# Nanobody substitutions at a helical surface of ribosomal protein uL22c

The nanobody covered a largely helical surface of large ribosomal subunit protein uL22c, where exposed methionine, isoleucine and leucine side chains formed a hydrophobic patch bordered by polar and charged residues. All structures were computed, and every statement about binding is a prediction from a modelled interface rather than a measurement.

Target sequence: MKKNENSDREAKVLAQHICMSVFKTRRVLDQIRGRSYDETLMILELMPYWTSYPILRLVYSAAANASHNMGLNKADLVISKAEVNRGAIVKKLRPRARGRGYLIKKTTCHISIFLKEESKS

Starting nanobody: QVQLQESGGGLVQAGGSLRLSCAASERPLSEFNVGWYRQAPGKEREFVATIFTDGDTNYADSVKGRFTISRDNAKNTVYLQMNSLKPEDTAVYYCAALLIPEYGVEGYWGQGTQVTVSS

Backbone model:
């Protein structure tokens, strides 16, 4: 029933319905997957893309949950999973000069970030 | 490969100023986003400031209006001007450089320089 519970401790955060490109989001996630928490913060903080800010917030939130709720040490955390999936496409009508509108598609995505304690043994 | 060397740290009284330098060898820092971080004893390393390759800057809220990051490409050096220093600014300050090519990121750290602000 409870075997291996220590090795299964993960802090996870899910962000849904984020108005960001799946492609641009995945490029940022690819840079942080498998990296330590501290290295991940450096990468996201020095990255010039606005898309890195929502991801930075998620990483911070997951690490805070791991520390506060699970007693894990933030210095020992690694990004074990970082995934993005396509969400709904939101369509909006945009007005144009000469009175005709055109349809703009806004993509949404869902982001999953998992942190776990890096084992020393 | 790039090696980063910080300098300019030291002991200063509250209200004083210091200017930190981060010099690079072998590669122009103009290719990198360059940032400063700091770590006080018993605390996590925290972001201080970044200067991007296009010259834009970003600062942590705790240092806005007091610290200024700048770049001198002719000297291949990035500076952190620290004014109105407080005891809370006491830390080891690290220079970091990040190269973001299309196929991955490369990050480099300096060795750190101590800043101590006495009350």

Residues are numbered sequentially along each chain, not by an antibody scheme. In the starting design, which served as the first lead, CDR3 residues L98, I100 and V105 lay across target Q31, I43, L46 and M47. CDR1 and CDR2 met target L46 and P48, while the framework reached target M42, E45, L46 and K74.

## Mutant 1

N33→D in CDR1, with L98→I, I100→V and G104→I in CDR3, was expected to reduce affinity. Binder N33 had hydrogen-bonded to the backbone of target L46, while L98 and I100 had covered target I43, L46 and M47. The mutant could not be placed reliably. Reshaping these aliphatic side chains may have spoiled their fit, although no substitution was tested alone.

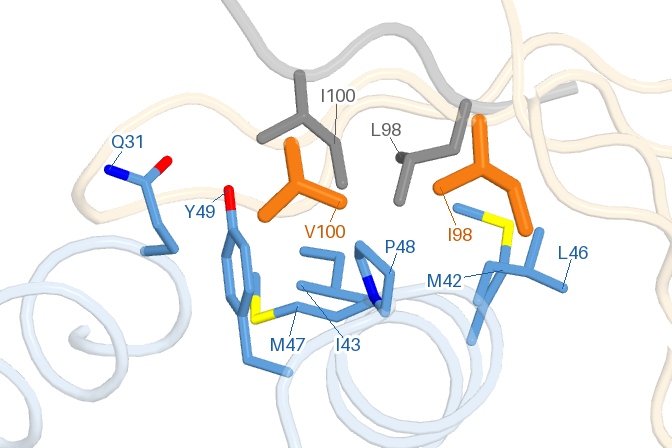
L98→I and I100→V overlaid on the lead's pose near target I43, L46 and M47, with old side chains gray, new ones orange and target residues blue. Each close-up shows one of several predicted models, with close polar atoms joined by dashes; a bond that most other predictions lack is treated as absent in the text.

## Mutant 2

With V105→N in CDR3, the modelled interaction got weaker. The valine had rested against target Q31 and I43 and hydrogen-bonded to that glutamine through its backbone. No dependable pose emerged for asparagine, suggesting that this version of the loop relied on valine's nonpolar contact.

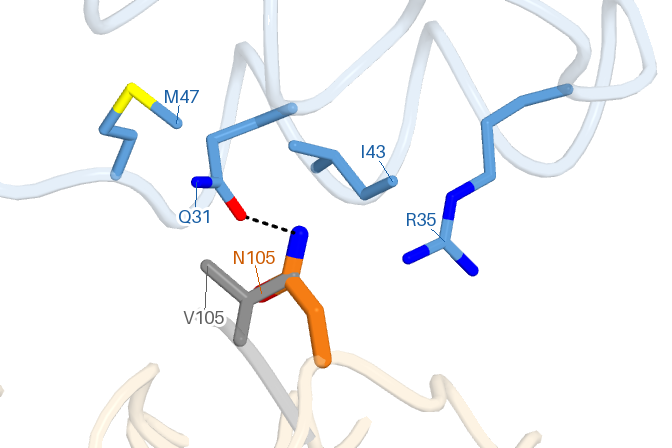
V105→N beside target Q31, R35, I43 and M47.

## Mutant 3

Combining N33→I and G35→N in CDR1 with L98→F and I100→S in CDR3 lowered predicted affinity. The new contacts were uncertain. Isoleucine cannot form a side-chain hydrogen bond to target L46, and serine offers little to replace the packing on target M47, so either change could have contributed.

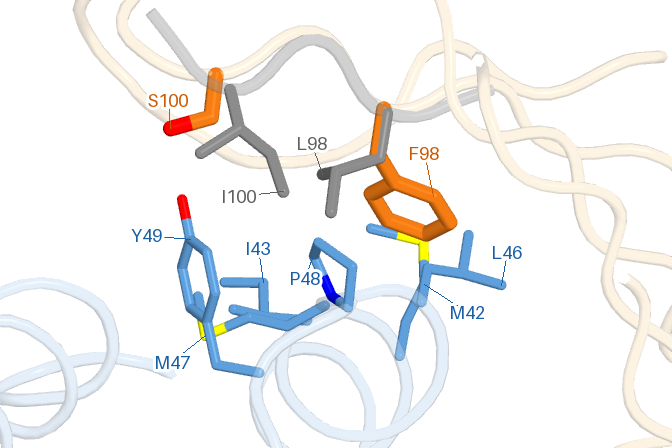
L98→F and I100→S superimposed on the lead's pose, with target I43, L46 and M47.

## Mutant 4

The substitutions N33→D, T50→E, E102→R and G107→S, spanning all three CDRs, weakened the modelled interaction. Binder N33 and T50 had both contacted target L46. Carboxylates may have been poorly suited beside that leucine and the acidic target E45, but no trustworthy pose was available to confirm this.

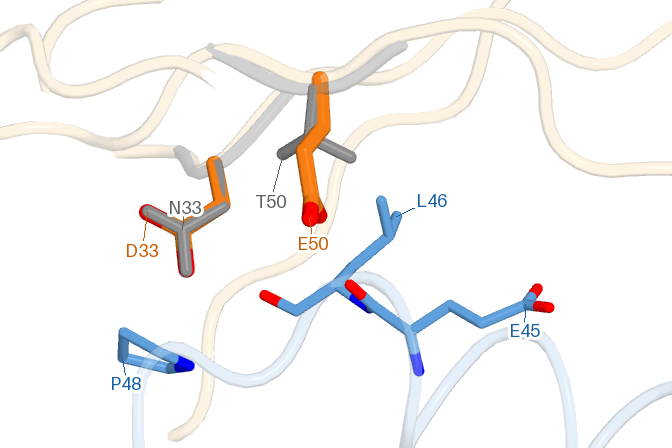
N33→D and T50→E laid onto the lead's pose near target E45, L46 and P48.

## Mutant 5

I100→W in CDR3 was expected to reduce affinity. Isoleucine had packed against target M47, whereas the tryptophan mutant had no well-defined placement. Both residues are hydrophobic, so the size and rigidity of the indole ring were plausible causes.

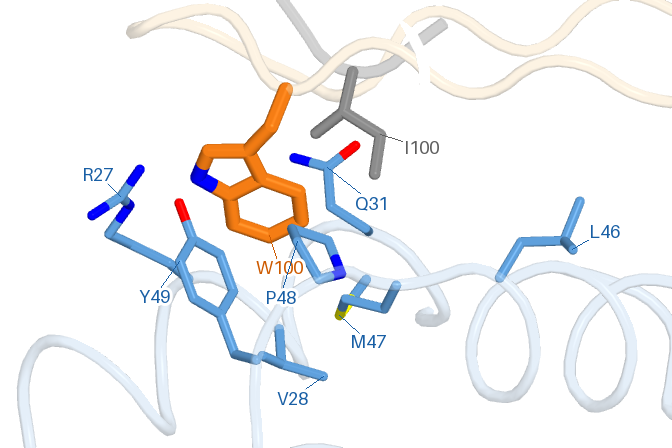
I100→W among target Q31, M47, P48 and Y49.

## Mutant 6

P101→Y in CDR3 was expected to enhance affinity, and this mutant became the current lead. Neither proline nor tyrosine touched the target consistently. However, the backbone of neighbouring E102 gained a hydrogen bond to target R27, while framework Y37 lost its packing against target L46. Removing proline's backbone constraint may have let the loop settle more favourably.

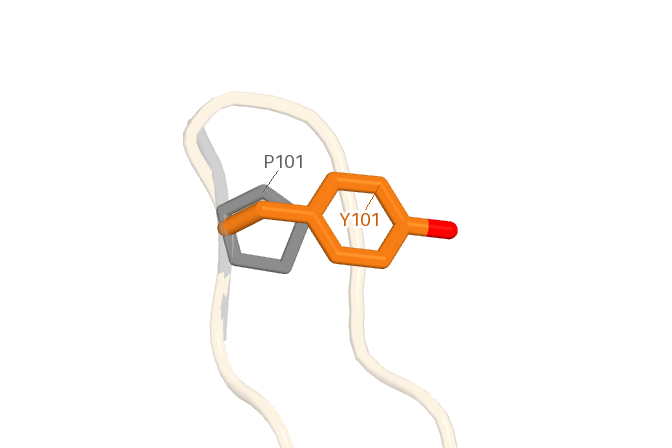
P101→Y, with no target residue near enough to be drawn.

## Mutant 7

With N33→F, F52→A, L98→F and V105→T, the modelled interaction became much weaker than the current lead's. Binder N33, F52 and L98, one from each CDR, had converged on target L46. The mutant's pose was unresolved, but removing one aromatic ring and adding others nearby probably disrupted the fit around that leucine.

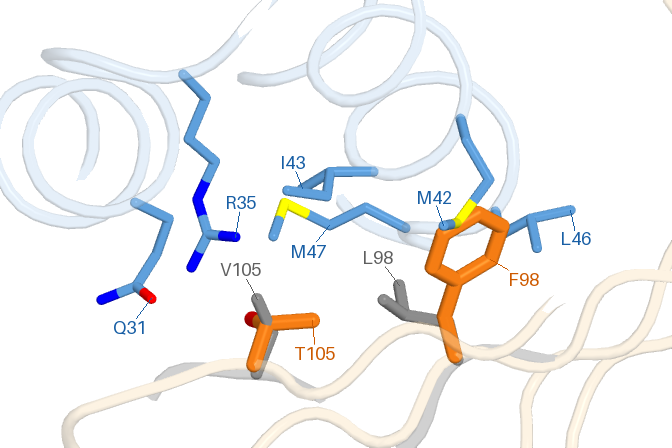
V105→T and L98→F overlaid on the lead's pose beside target Q31, I43 and L46.

## Mutant 8

N33→F, L98→I, E102→Y and V105→N together sharply reduced predicted affinity. The replaced CDR1 and CDR3 residues had supplied hydrogen bonds to target R27, Q31 and L46, along with packing on target I43 and L46. Without a credible pose, the loss could not be traced to a particular contact.

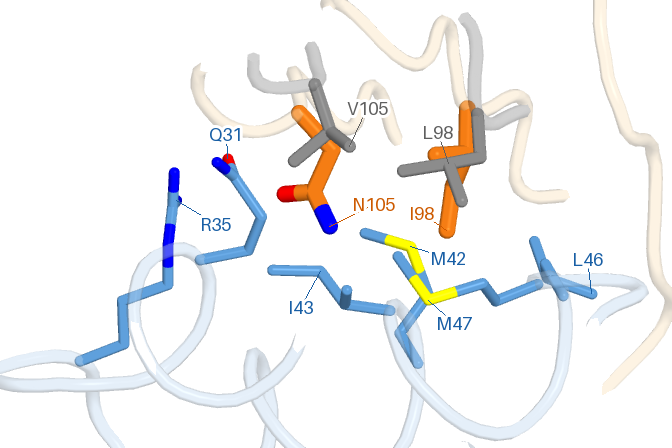
V105→N and L98→I superimposed on the lead's pose near target Q31, I43 and L46.

## Mutant 9

The CDR3 substitutions E102→D, G104→I, V105→T and G107→Y made the modelled interaction far weaker. The glycines had only grazed target Q31 and M42, and the mutant could not be positioned with confidence. Branched or aromatic replacements may have crowded the loop, while threonine added polarity where valine had met target I43.

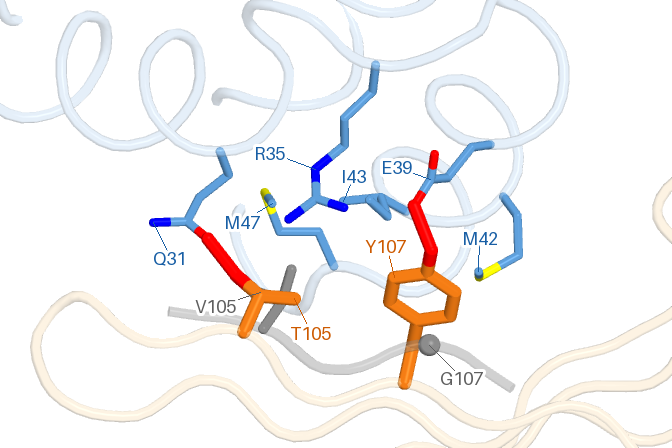
V105→T and G107→Y with target Q31, E39, M42 and I43.

## Mutant 10

V105→Y in CDR3 was predicted to reduce affinity. Tyrosine kept the contact with target I43, reached target R35 and E39, and hydrogen-bonded to the latter. It gave up valine's contacts with target Q31, although the backbone of binder Y101 gained a bond there. Framework Y37 also lost its packing on target M42, so the extra reach apparently did not repay the losses.

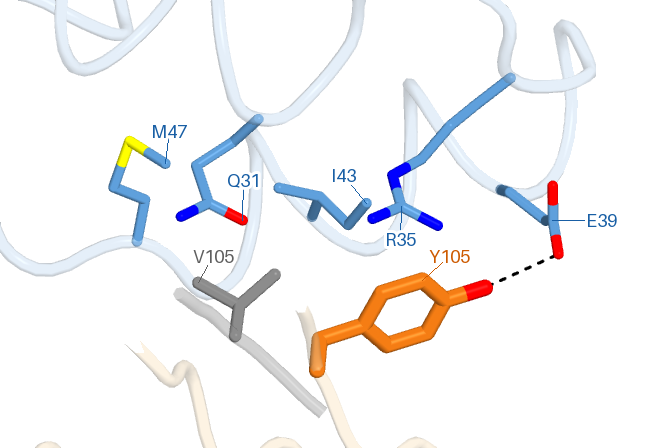
V105→Y beside target Q31, R35, E39 and I43.

## Mutant 11

After N33→F, G35→W, F52→T and L98→F, expected affinity fell steeply. All four CDR positions had bordered target L46, with G35 making only marginal contact. No reliable arrangement was found, possibly because the new aromatic rings competed for limited space around that leucine.

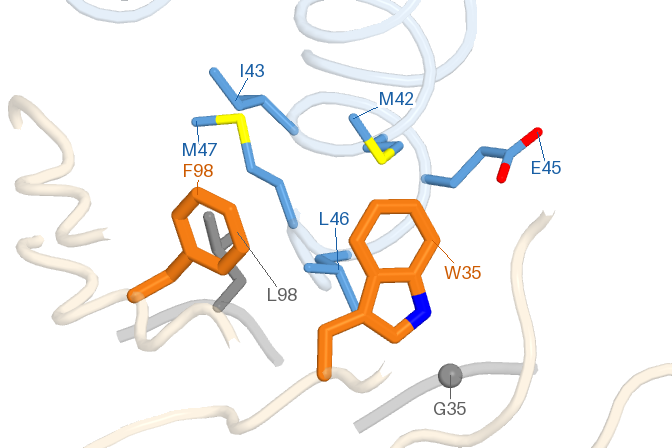
L98→F and G35→W near target M42, I43, E45 and L46.

## Mutant 12

With F52→Y in CDR2 and I100→L, V105→N and G107→L in CDR3, the modelled interaction got stronger, and all four were carried into the current lead. Binder L107 packed against target E39, M42 and I43, where glycine had offered almost nothing. L100 kept target M47 and exchanged target P48 for Q31 and Y49, while binder Y52 retained target P48 but not L46.

Binder N105 traded valine's packing for hydrogen bonds to target R35 and to both the backbone and side chain of target Q31. The backbones of binder Y101 and G104 also bonded to that glutamine, and framework Y37 bonded to the backbone of target M42. Because V105→N alone had been unfavourable in mutant 2, its value seemed to depend on its neighbours, perhaps because L107 now covered target I43.

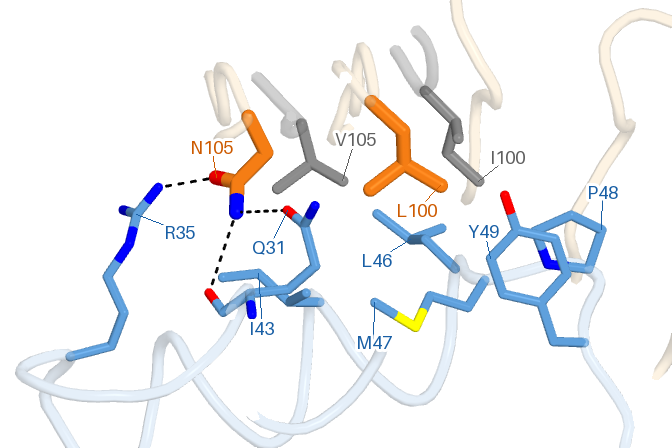
V105→N and I100→L among target Q31, R35, M47 and Y49.

## Mutant 13

L98→Y, L100→G, N105→M and L107→W in CDR3 were expected to reduce affinity greatly. The leucines had covered target M42, I43, L46 and M47, and the asparagine had bonded to target Q31 and R35. The new geometry was uncertain, but glycine has no side chain to pack, methionine cannot reproduce an amide's hydrogen bonds, and the rings may have been too bulky.

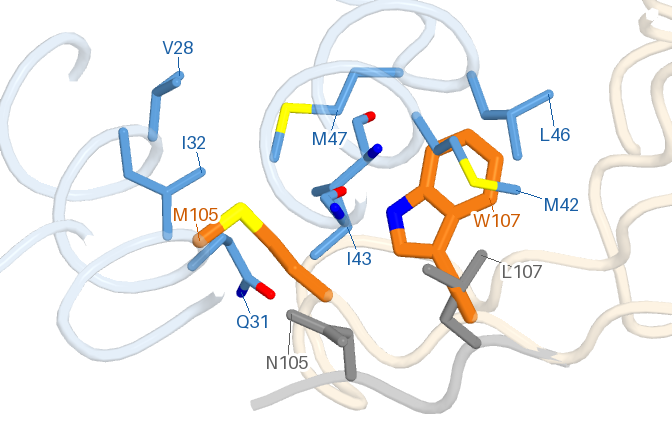
L107→W and N105→M laid onto the lead's pose by target Q31, E39, M42 and I43.

## Mutant 14

Y103→G in CDR3 left predicted affinity essentially unchanged, and the current lead was retained. Neither residue made a lasting contact with the target, suggesting that the ring contributed little to the interface.

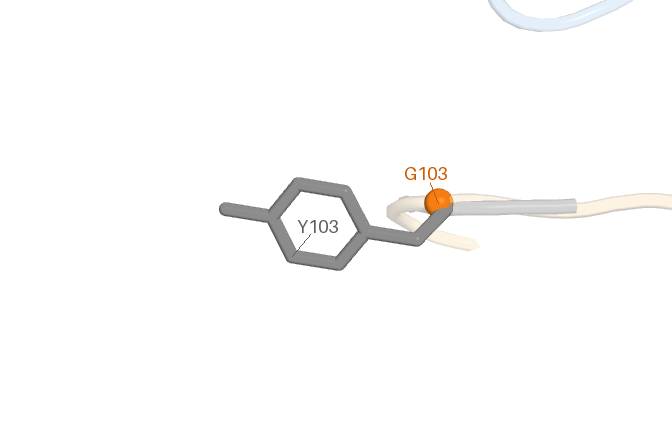
Y103→G, with no target residue within drawing distance.

## Mutant 15

V34→L in CDR1 strengthened the modelled interaction and joined the current lead. Both side chains only brushed target L46, and binder T50 lost its packing on that residue. The contacts did not explain the gain, which may have arisen from packing within the nanobody.

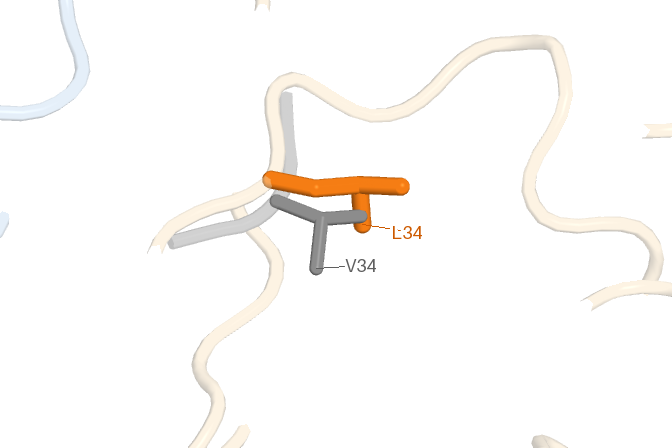
V34→L, with no target residue close enough to appear.

## Mutant 16

When CDR3 received L98→I, Y101→Q, E102→S and L107→M, the modelled interaction got much weaker. I98 and Q101 preserved their predecessors' contacts, S102 made no steady contact, and M107 added target I43. Elsewhere, target Q31 lost its packing with binder L100, its bond to binder G104 and its backbone bond to binder N105. This indirect loosening may have outweighed the preserved hydrophobic coverage.

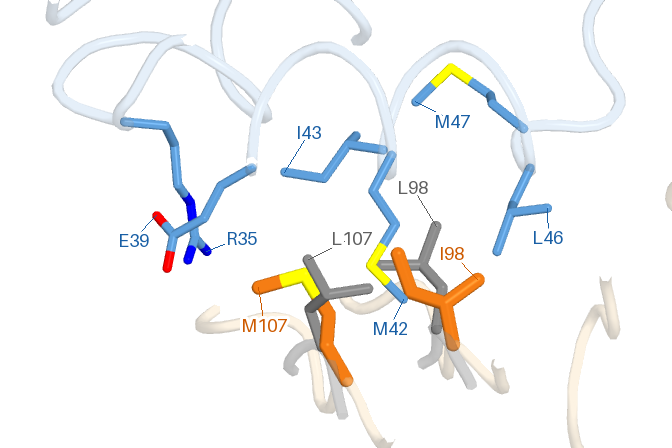
L107→M and L98→I against target E39, M42, I43 and L46.

## Mutant 17

T50→I in CDR2 lowered expected affinity. Threonine had lightly touched target E45 and L46, whereas isoleucine packed against the leucine. That added contact did not account for the result, though a small polar residue may have been better suited beside the target's glutamate.

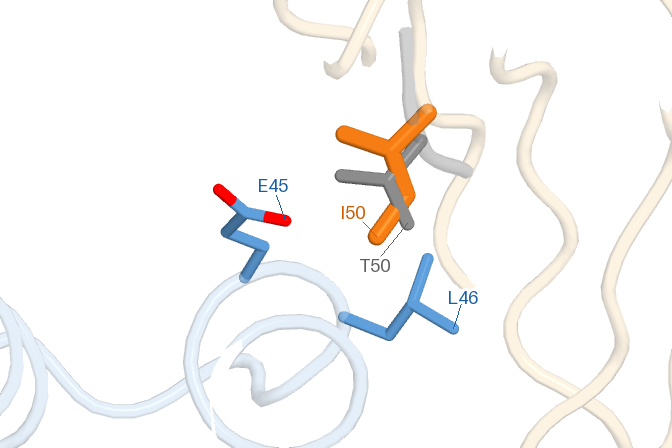
T50→I next to target E45 and L46.

## Mutant 18

The reversions Y52→F, Y101→P and N105→V, together with E102→D, were expected to reduce affinity. In the current lead, CDR2 residue Y52 packed on target L46, M47 and P48 and hydrogen-bonded to the methionine's backbone. Phenylalanine, lacking the hydroxyl, kept only target P48.

In CDR3, V105 regained its original contacts, but the hydrogen bonds of N105, Y101 and G104 were lost. Binder L98 shifted from target I43 to M47, and binder L100 from target Q31 to P48. The rearranged packing apparently could not replace the polar network.

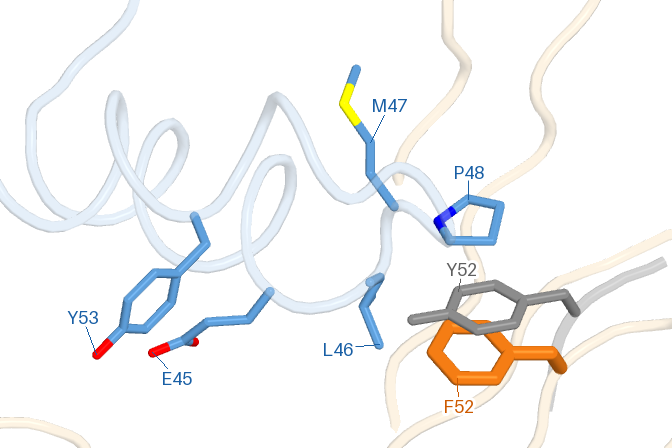
Y52→F near target L46, M47 and P48.

## Mutant 19

With E102→A in CDR3, the modelled interaction stayed about the same, and the substitution was not kept. Both residues merely skimmed target Q31, and binder T50 regained packing on target L46. The negative charge appeared dispensable.

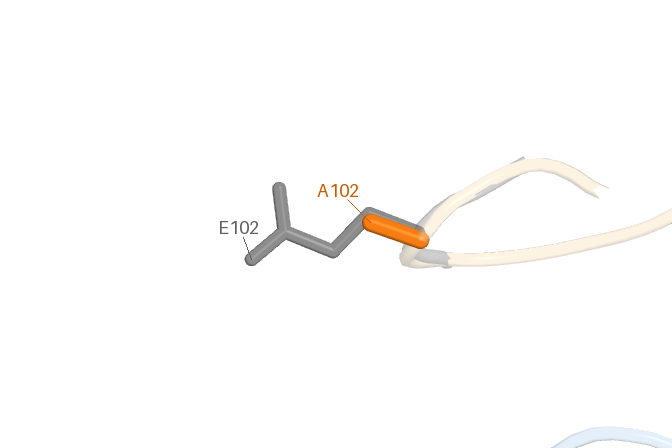
E102→A, with no target residue near enough to be shown.

## Final design and interface preferences

Mutant 15 was the best design overall, carrying V34→L, F52→Y, I100→L, P101→Y, V105→N and G107→L. Its predicted interaction was far stronger than the starting design's, although the interface was modelled with only moderate confidence.

Final nanobody: QVQLQESGGGLVQAGGSLRLSCAASERPLSEFNLGWYRQAPGKEREFVATIYTDGDTNYADSVKGRFTISRDNAKNTVYLQMNSLKPEDTAVYYCAALLLYEYGNELYWGQGTQVTVSS

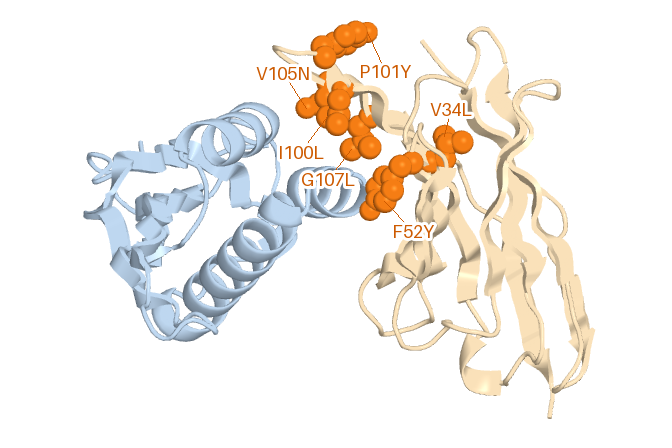
The whole final complex, with the target pale blue, the binder pale orange and side chains that differ from the start as orange spheres.

The predictions favoured leucines at binder positions 98, 100 and 107 over the patch formed by target M42, I43, L46 and M47, with a tyrosine at binder position 52 providing both packing and a hydrogen bond. At the polar rim, they favoured a CDR3 that engaged target Q31 through the backbones of Y101 and G104, and target Q31 and R35 through N105. That asparagine was favoured only alongside the accompanying substitutions. Leucine at binder position 34 and tyrosine in place of proline at 101 appeared to help indirectly.

The unvaried framework completed the interface: Y37, R45, F47 and W109 covered target M42 and E45, and binder E44 formed a salt bridge with target K74. The side chains of binder E102 and Y103 could each be trimmed with little predicted effect. The predictions disfavoured tryptophan at binder position 100, tyrosine at 105 and isoleucine at 50, as well as combinations that added aromatic bulk around target L46 or loosened the hydrogen bonds to target Q31.